# An antibody Fv against a Streptosporangium subtilisin inhibitor domain

An aspartate flanked by hydrophobic residues stood out in the loop where this antibody fragment met its target, a subtilisin inhibitor domain-containing protein from Streptosporangium saharense.

Target sequence: MRTVKIVATVLTLTAATMPSPLSGAVSESAVTLSLSVGDSPARSVLLRCDRDDSRPSFATACGMLGRFGGDLTRMTYDIDMICDEERVPHTVSASGTWEGRAVRFEHTYDNRCELTALTGPVFSF

Starting Fv: VH: QITLKESGPTLVKPTQTLTLTCTFSGFSFDTSGVTISWIRQPPGKALEWLASIDYSDNKLNNPSLKSRLTVTKDTSKNQVVLTMTNMDPVDTATYYCARRGSIIFDGPRTYVWGQGTLVTVSS VL: DIQMTQSPSSLSTSVGDRVTITCRASQGIRHLLAWYQQKPGKAPKLLIYAASNLQSGVASRFSGSGSGTDFTFTISSLQPEDVATYFCQQKSVYPRTFGQGTKLEIK

Predicted structure:
């Protein structure tokens, strides 16, 4: 039996497109998030947390990242959720900049419940 | 503010059924995405998870106690109820209910425990 | 079930000393480990969640580290009010399981 794993392609922002670091007062926080479910093609969004852009789902996702300093390997959200769903791999990635620091993360969760339990609304696009 | 309080008998005889009620306030169980858990601690011993129920009525029992445990909720009364059958002196413990919510929405109150209730199983 | 093995079972040391307690899981639990403090007759108090995250309102002398199977809890400078039993809990799978505890005393 073969396990098929779809790895999401992450849109990488280059340093040349960043606001000037010499402006100094606001460090860049812009992260491309990607989600792939089972064999389905990946979906991606650009999450901007360095601007007052007011989509509620982005505000909550930015709050999650802020609580963990942009380090997605430390995240939990609702870890005591009862997850009895079957395995449908949810592969996620994050790539970009958080407060001027590089962010690179990739993980495959066993199902949507596990993804939600650890990351909450971050990948709910 | 979020509170939980355990209530029920403090003394039961062997073979009797224990029913404990966790009464809570400061949140709506059916809209907040939370889980309520029952945990016990025998005197001087480690904590043991017993059962959990979430807002969607998903339930899990500790397999070591499986057929002895029933957990239910009554969201209109802000209550979660644990029933444990065939009590034995080794089941003497402090019983806690605990709420776990969202790190984002609950902040310092993500993990809230009741004060606990001691249940003694003795002839 | 995942067994949590905690070491040492008891520890007696002096105010100001560095305290280290370890917790080992019988299989990988990633970062999904919590540390609790429990004083006699009280409910457990969460100190550290997800291996290394300090719970809000908890003093900064408490810290945690580790991933996978091996975890460390540290008090950088022991204070008199830190006399308690400390234990870990894994949150990777059900049933949630706890370490047996480390009783911490002051000489």
């Amino acid at each position: 039996m073969r396990t098929v794993k779809i790895v999401a392609t992450v849109l990488t922002l280059t340093a040349a497109t960043m606001p000037s670091p010499l402006s100094g007062a606001v460090s860049e926080s812009a992260v491309t998030l990607s989600l792939s479910v089972g064999d389905s093609p990946a979906r991606s969004v650009l999450l901007r947390c360095d601007r007052d852009d007011s989509r509620p789902s982005f505000a909550t996702a930015c709050g999650m990242l802020g609580r963990f300093g942009g380090d997605l390997t430390r995240m939990t959200y609702d870890i005591d959720m009862i997850c009895d769903e079957e395995r449908v791999p949810h592969t996620v990635s994050a790539s970009g900049t958080w407060e001027g620091r590089a962010v690179r993360f990739e993980h495959t969760y066993d199902n949507r419940c596990e993804l939600t339990a650890l990351t909450g609304p971050v990948f709910s696009f | 503010q979020i509170t939980l309080k355990e209530s029920g008998p403090t003394l039961v005889k062997p073979t009797q059924t224990l029913t404990l009620t966790c009464t809570f306030s400061g949140f709506s169980f059916d809209t907040s995405g939370v889980t309520i858990s029952w945990i016990r601690q025998p005197p001087g011993k480690a904590l043991e998870w017993l059962a959990s129920i979430d807002y969607s009525d998903n339930k899990l029992n500790n397999p070591s106690l499986k057929s002895r445990l029933t957990v239910t909720k009554d969201t209109s009364k802000n209550q979660v109820v644990l029933t444990m059958t065939n009590m034995d002196p080794v089941d003497t413990a402090t019983y806690y209910c605990a709420r776990r919510g969202s790190i984002i929405f609950d902040g310092p109150r993500t993990y809230v425990w009741g004060q606990g209730t001691l249940v003694t199983v003795s002839s | 079930d995942i067994q949590m093995t905690q070491s040492p079972s008891s520890l007696s040391t002096s105010v100001g000393d560095r305290v280290t307690i370890t917790c080992r899981a019988s299989q990988g639990i990633r970062h999904l480990l919590a540390w609790y403090q429990q004083k006699p007759g009280k409910a457990p108090k969460l100190l550290i969640y997800a291996a290394s995250n300090l719970q809000s309102g908890v003093a900064s002398r408490f810290s945690g580290s580790g991933s996978g199977t091996d975890f460390t809890f540290t008090i950088s400078s022991l204070q008199p009010e830190d006399v308690a039993t400390y234990f870990c809990q894994q949150k990777s799978v059900y049933p949630r399981t706890f370490g047996q505890g480390t009783k911490l005393e002051i000489k």

All structures and substitution outcomes here were computed rather than measured. HC and LC mark the binder's heavy and light chains, numbered sequentially along each chain.

The aspartate was target D80. In the starting model it formed salt bridges with HC R100, LC K91 and LC R96, while other binder residues lay against target I79, I82 and the helical residue F68. Each variant was compared with the incumbent, the best design up to that point.

## 1. LC Y49R

The framework substitution LC Y49R was predicted to diminish binding greatly. The tyrosine had rested against target F68, whereas the arginine variant could not be placed reliably on the target. A flexible, charged side chain was probably a poor replacement for a ring beside phenylalanine. The starting design remained the incumbent.

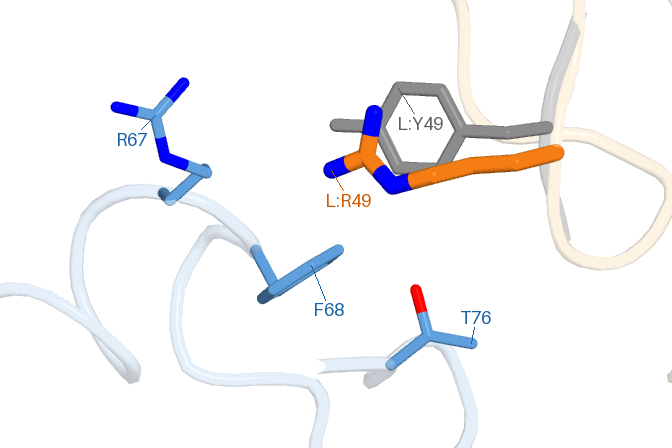
LC Y49R overlaid on the earlier pose near target R67, F68 and T76, with the old side chain gray, the new one orange and target residues blue. In every panel, a dashed line is a polar contact in that particular model; the description keeps to bonds found in a majority of the models.

## 2. LC K91T

With LC K91T, in CDR-L3, the modelled interface improved, and this variant became the incumbent. Threonine kept the lysine's contact with target I79 but gave up its salt bridge to D80. Elsewhere, LC Y94 met target I82, and LC N53 lost a hydrogen bond to the target R74 backbone. A compact, branched side chain may have suited the neighboring isoleucine better than a long, charged one.

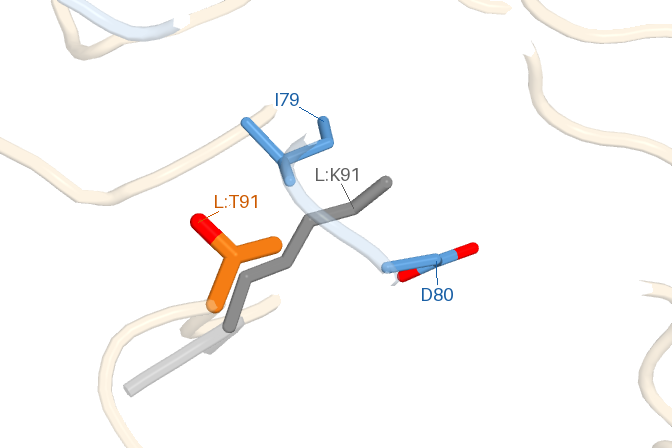
LC K91T beside target I79 and D80.

## 3. LC T91G

Predicted affinity was much lower after LC T91G, so threonine stayed. Glycine only grazed target I79, and HC I104 lost contact with target R67, as did LC Y49 with R67 and T76. Taken with the lysine result, this suggested that shedding charge was not enough: the position also needed a side chain to cover I79.

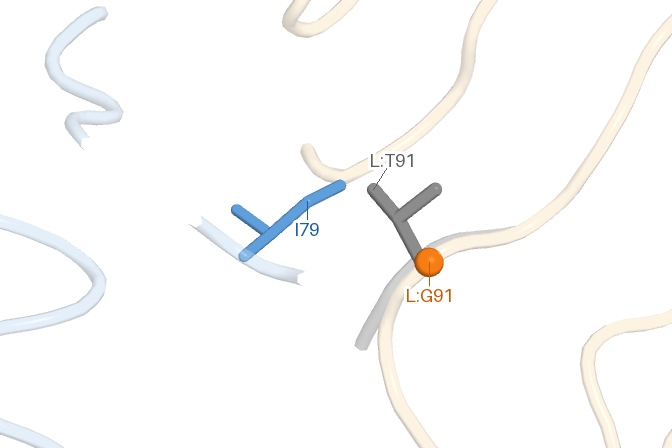
LC T91G beside target I79.

## 4. HC R100S

HC R100S, in CDR-H3, was predicted to boost binding and was carried forward. Arginine had lain against target I79 and D80, forming a salt bridge with the latter. Serine still touched D80 and hydrogen-bonded to it, although LC Y49 lost its bond to target R67. With LC R96 available to balance the aspartate's charge, a small hydroxyl may have fitted more easily than another bulky cation.

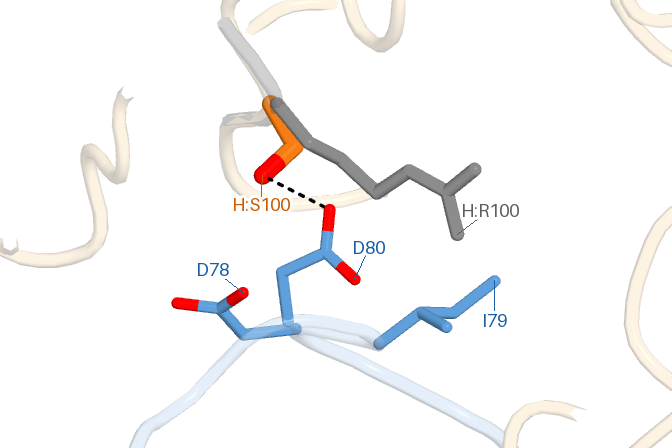
HC R100S with target D78, I79 and D80.

## 5. HC L60A

Predicted affinity hardly moved with HC L60A, in CDR-H2, and the incumbent kept its leucine. Both side chains touched target I82, so leucine's extra bulk apparently added little there.

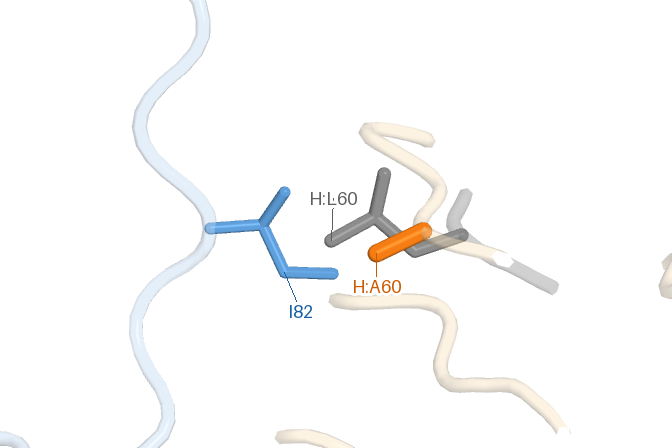
HC L60A next to target I82.

## 6. LC Y49N

The modelled interaction got weaker with LC Y49N, which was set aside. In the incumbent, tyrosine lay against target F68, T76 and I79. Asparagine missed F68 and merely brushed the others. LC A50 also lost target T76, while LC H31 gained T73. As with arginine, the likely problem was the removal of a broad aromatic surface from a largely nonpolar patch.

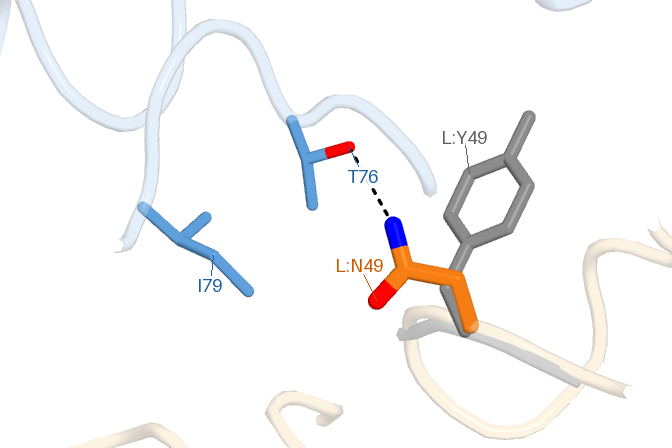
LC Y49N near target T76 and I79, with the earlier binder overlaid on the new pose.

## 7. HC S100H

The HC S100H variant was expected to be a much weaker binder, and serine was retained. Histidine touched and hydrogen-bonded to target D80 just as serine had, so the local contacts did not explain the drop. HC I103 did lose its contact with target Y77, hinting that the ring disturbed CDR-H3. A preference for small size would also fit serine's advantage over arginine.

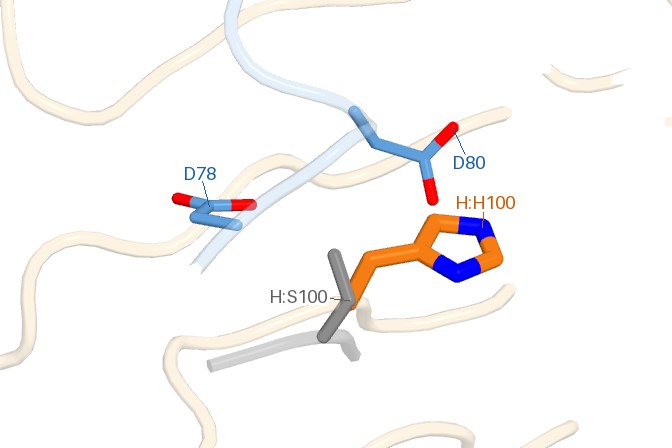
HC S100H with target D78 and D80.

## 8. LC H31S

The modelled interface deteriorated sharply with LC H31S, in CDR-L1, leaving the incumbent in place. Histidine had leaned on target R74 and hydrogen-bonded to the M75 backbone, whereas serine made only a glancing contact with T73. New contacts from HC S52, HC I103 and LC R30 did not compensate. Serine was probably too short to take over the ring's role.

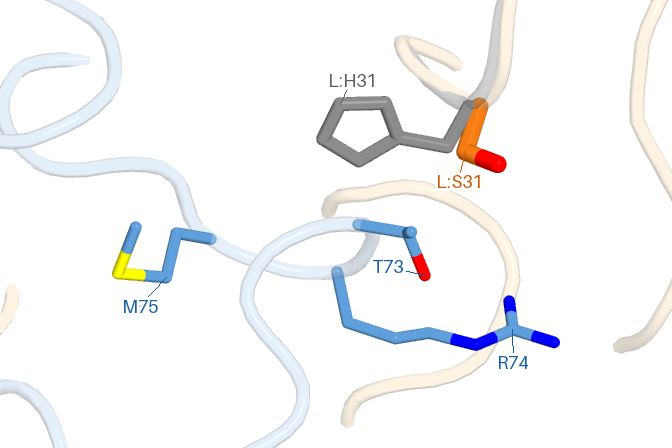
LC H31S alongside target T73, R74 and M75.

## 9. HC S102I

Predicted affinity was higher with HC S102I, in CDR-H3, which joined LC K91T and HC R100S in the incumbent. Serine had touched target Y77, and isoleucine extended across both Y77 and D78. Its neighbor HC I103 exchanged target R67 for I79, LC H31 reached target T73, and LC Y49 regained its hydrogen bond to target R67. More hydrocarbon against the tyrosine plausibly helped, though the surrounding adjustments may have contributed.

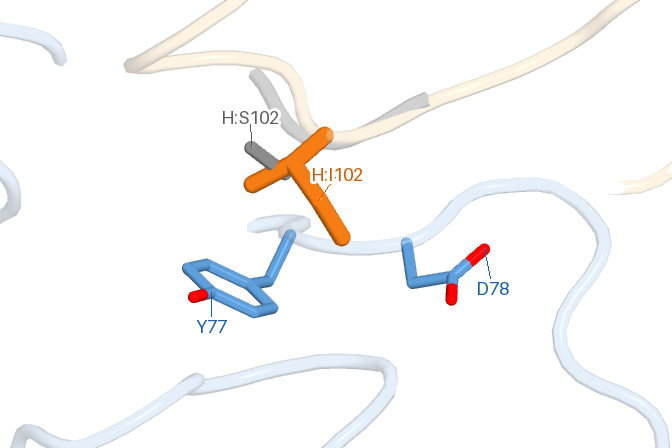
HC S102I beside target Y77 and D78.

## 10. HC N58K

HC N58K, in CDR-H2, left the modelled interaction about as strong as before and was not adopted. Lysine preserved the contact with target I82 and added a salt bridge to D84. Meanwhile, HC Y111 traded its hydrogen bond with target D80 for contact with I79. These changes may have cancelled, or the new ion pair may have barely repaid the cost of shedding water.

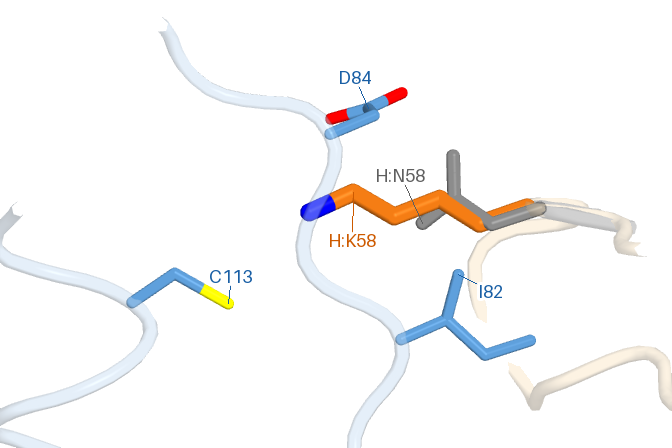
HC N58K with target I82, D84 and C113.

## 11. LC H31E

LC H31E was predicted to diminish binding severely, so histidine stayed. It had been nestled against target T73 and R74, with hydrogen bonds to the T73 and M75 backbone. Glutamate found no lasting contact, and LC A50 lost target T76. A negative charge near R74 thus brought no evident benefit. Both replacements at this position pointed to a need for histidine's combination of flat shape, reach and hydrogen bonding.

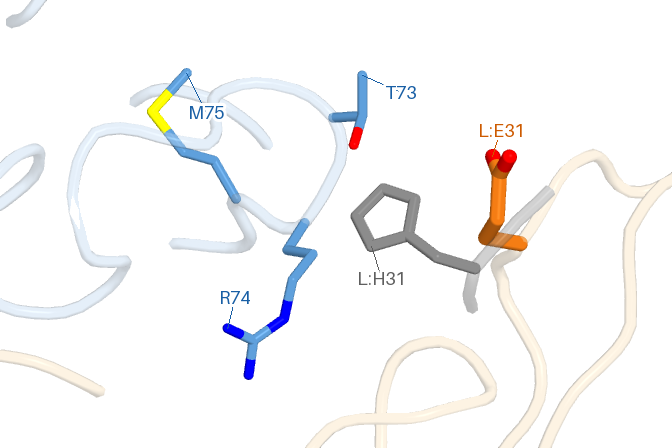
LC H31E alongside target T73, R74 and M75.

## 12. HC L60I

With HC L60I, predicted affinity was essentially unchanged, and the incumbent stood. Isoleucine met target I82 as leucine had, while HC Y111 lost its hydrogen bond to target D80. Together with alanine, this suggested a position tolerant of different nonpolar sizes and shapes.

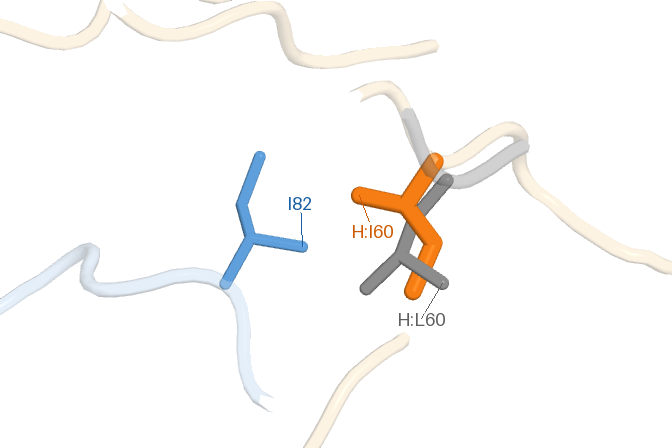
HC L60I next to target I82.

## 13. HC T35I

The modelled interaction became far weaker with HC T35I, in CDR-H1, and the substitution was dropped. Isoleucine still touched target D80 but lacked threonine's hydrogen bond to its backbone. HC I103 also lost target T76 and I79, and LC Y49 lost target F68. Replacing the hydroxyl with a larger nonpolar group probably left a backbone group unpaired and shifted the fit.

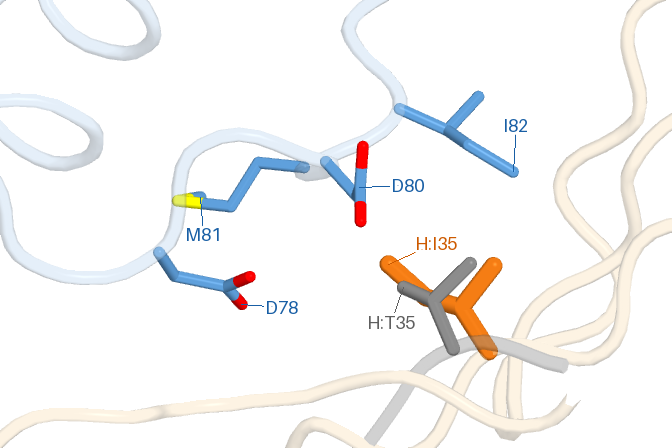
HC T35I among target D78, D80, M81 and I82.

## 14. HC T35G

The HC T35G variant was expected to be a weaker binder, so threonine remained. Glycine lost the hydrogen bond to the target D80 backbone and made no consistent contact. The HC S100 bond to target D80 also disappeared, as did the contacts of HC D54 with target I82 and HC I103 with target T76. Both replacements implicated the hydroxyl, and an empty space seemed less costly than isoleucine's bulk.

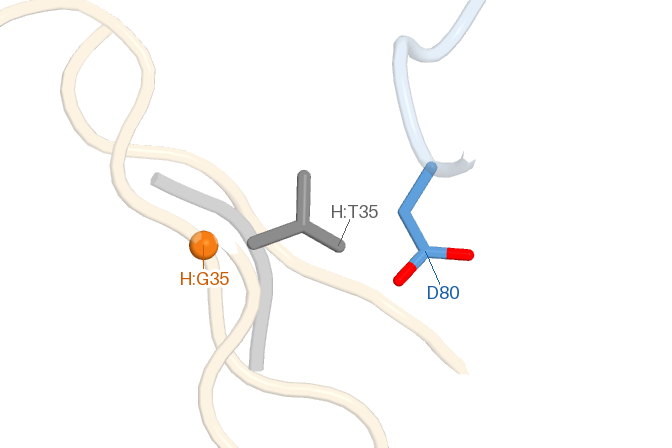
HC T35G near target D80.

## The resulting design and the target's preferences

The best design combined LC K91T, HC R100S and HC S102I. Its interface was modelled with confidence, and its predicted affinity was far higher than that of the start.

Final Fv: VH: QITLKESGPTLVKPTQTLTLTCTFSGFSFDTSGVTISWIRQPPGKALEWLASIDYSDNKLNNPSLKSRLTVTKDTSKNQVVLTMTNMDPVDTATYYCARSGIIIFDGPRTYVWGQGTLVTVSS VL: DIQMTQSPSSLSTSVGDRVTITCRASQGIRHLLAWYQQKPGKAPKLLIYAASNLQSGVASRFSGSGSGTDFTFTISSLQPEDVATYFCQQTSVYPRTFGQGTKLEIK

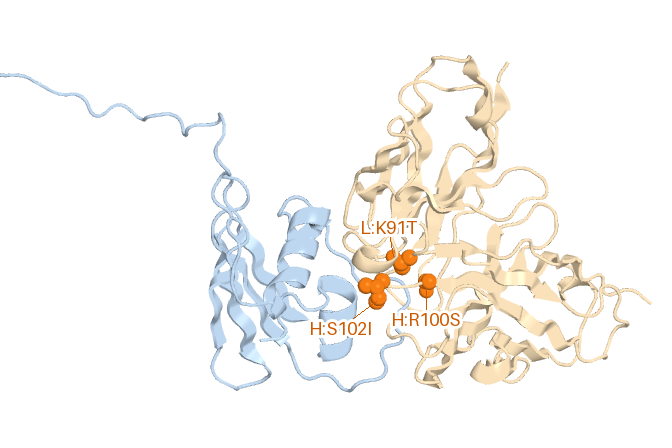
The whole final complex, with the target pale blue, the binder pale orange and the side chains changed by LC K91T, HC R100S and HC S102I as orange spheres.

The predictions favored small hydroxyl side chains around target D80, namely threonine at HC 35 and serine at HC 100, with the unvaried LC R96 supplying a salt bridge. On the adjoining surfaces, they favored threonine at LC 91 against target I79 and isoleucine at HC 102 against target Y77. Rings were preferred at LC 49, where tyrosine covered target F68 and T76, and at LC 31, where histidine bonded to the target backbone. Near target I82, HC 58 and HC 60 tolerated the substitutions tried without gaining from them.

The predictions argued against bulk at HC 35 or HC 100, glycine at HC 35 or LC 91, and removal of either ring. Extra salt bridges brought no predicted advantage over compact polar groups and well-fitted nonpolar surfaces.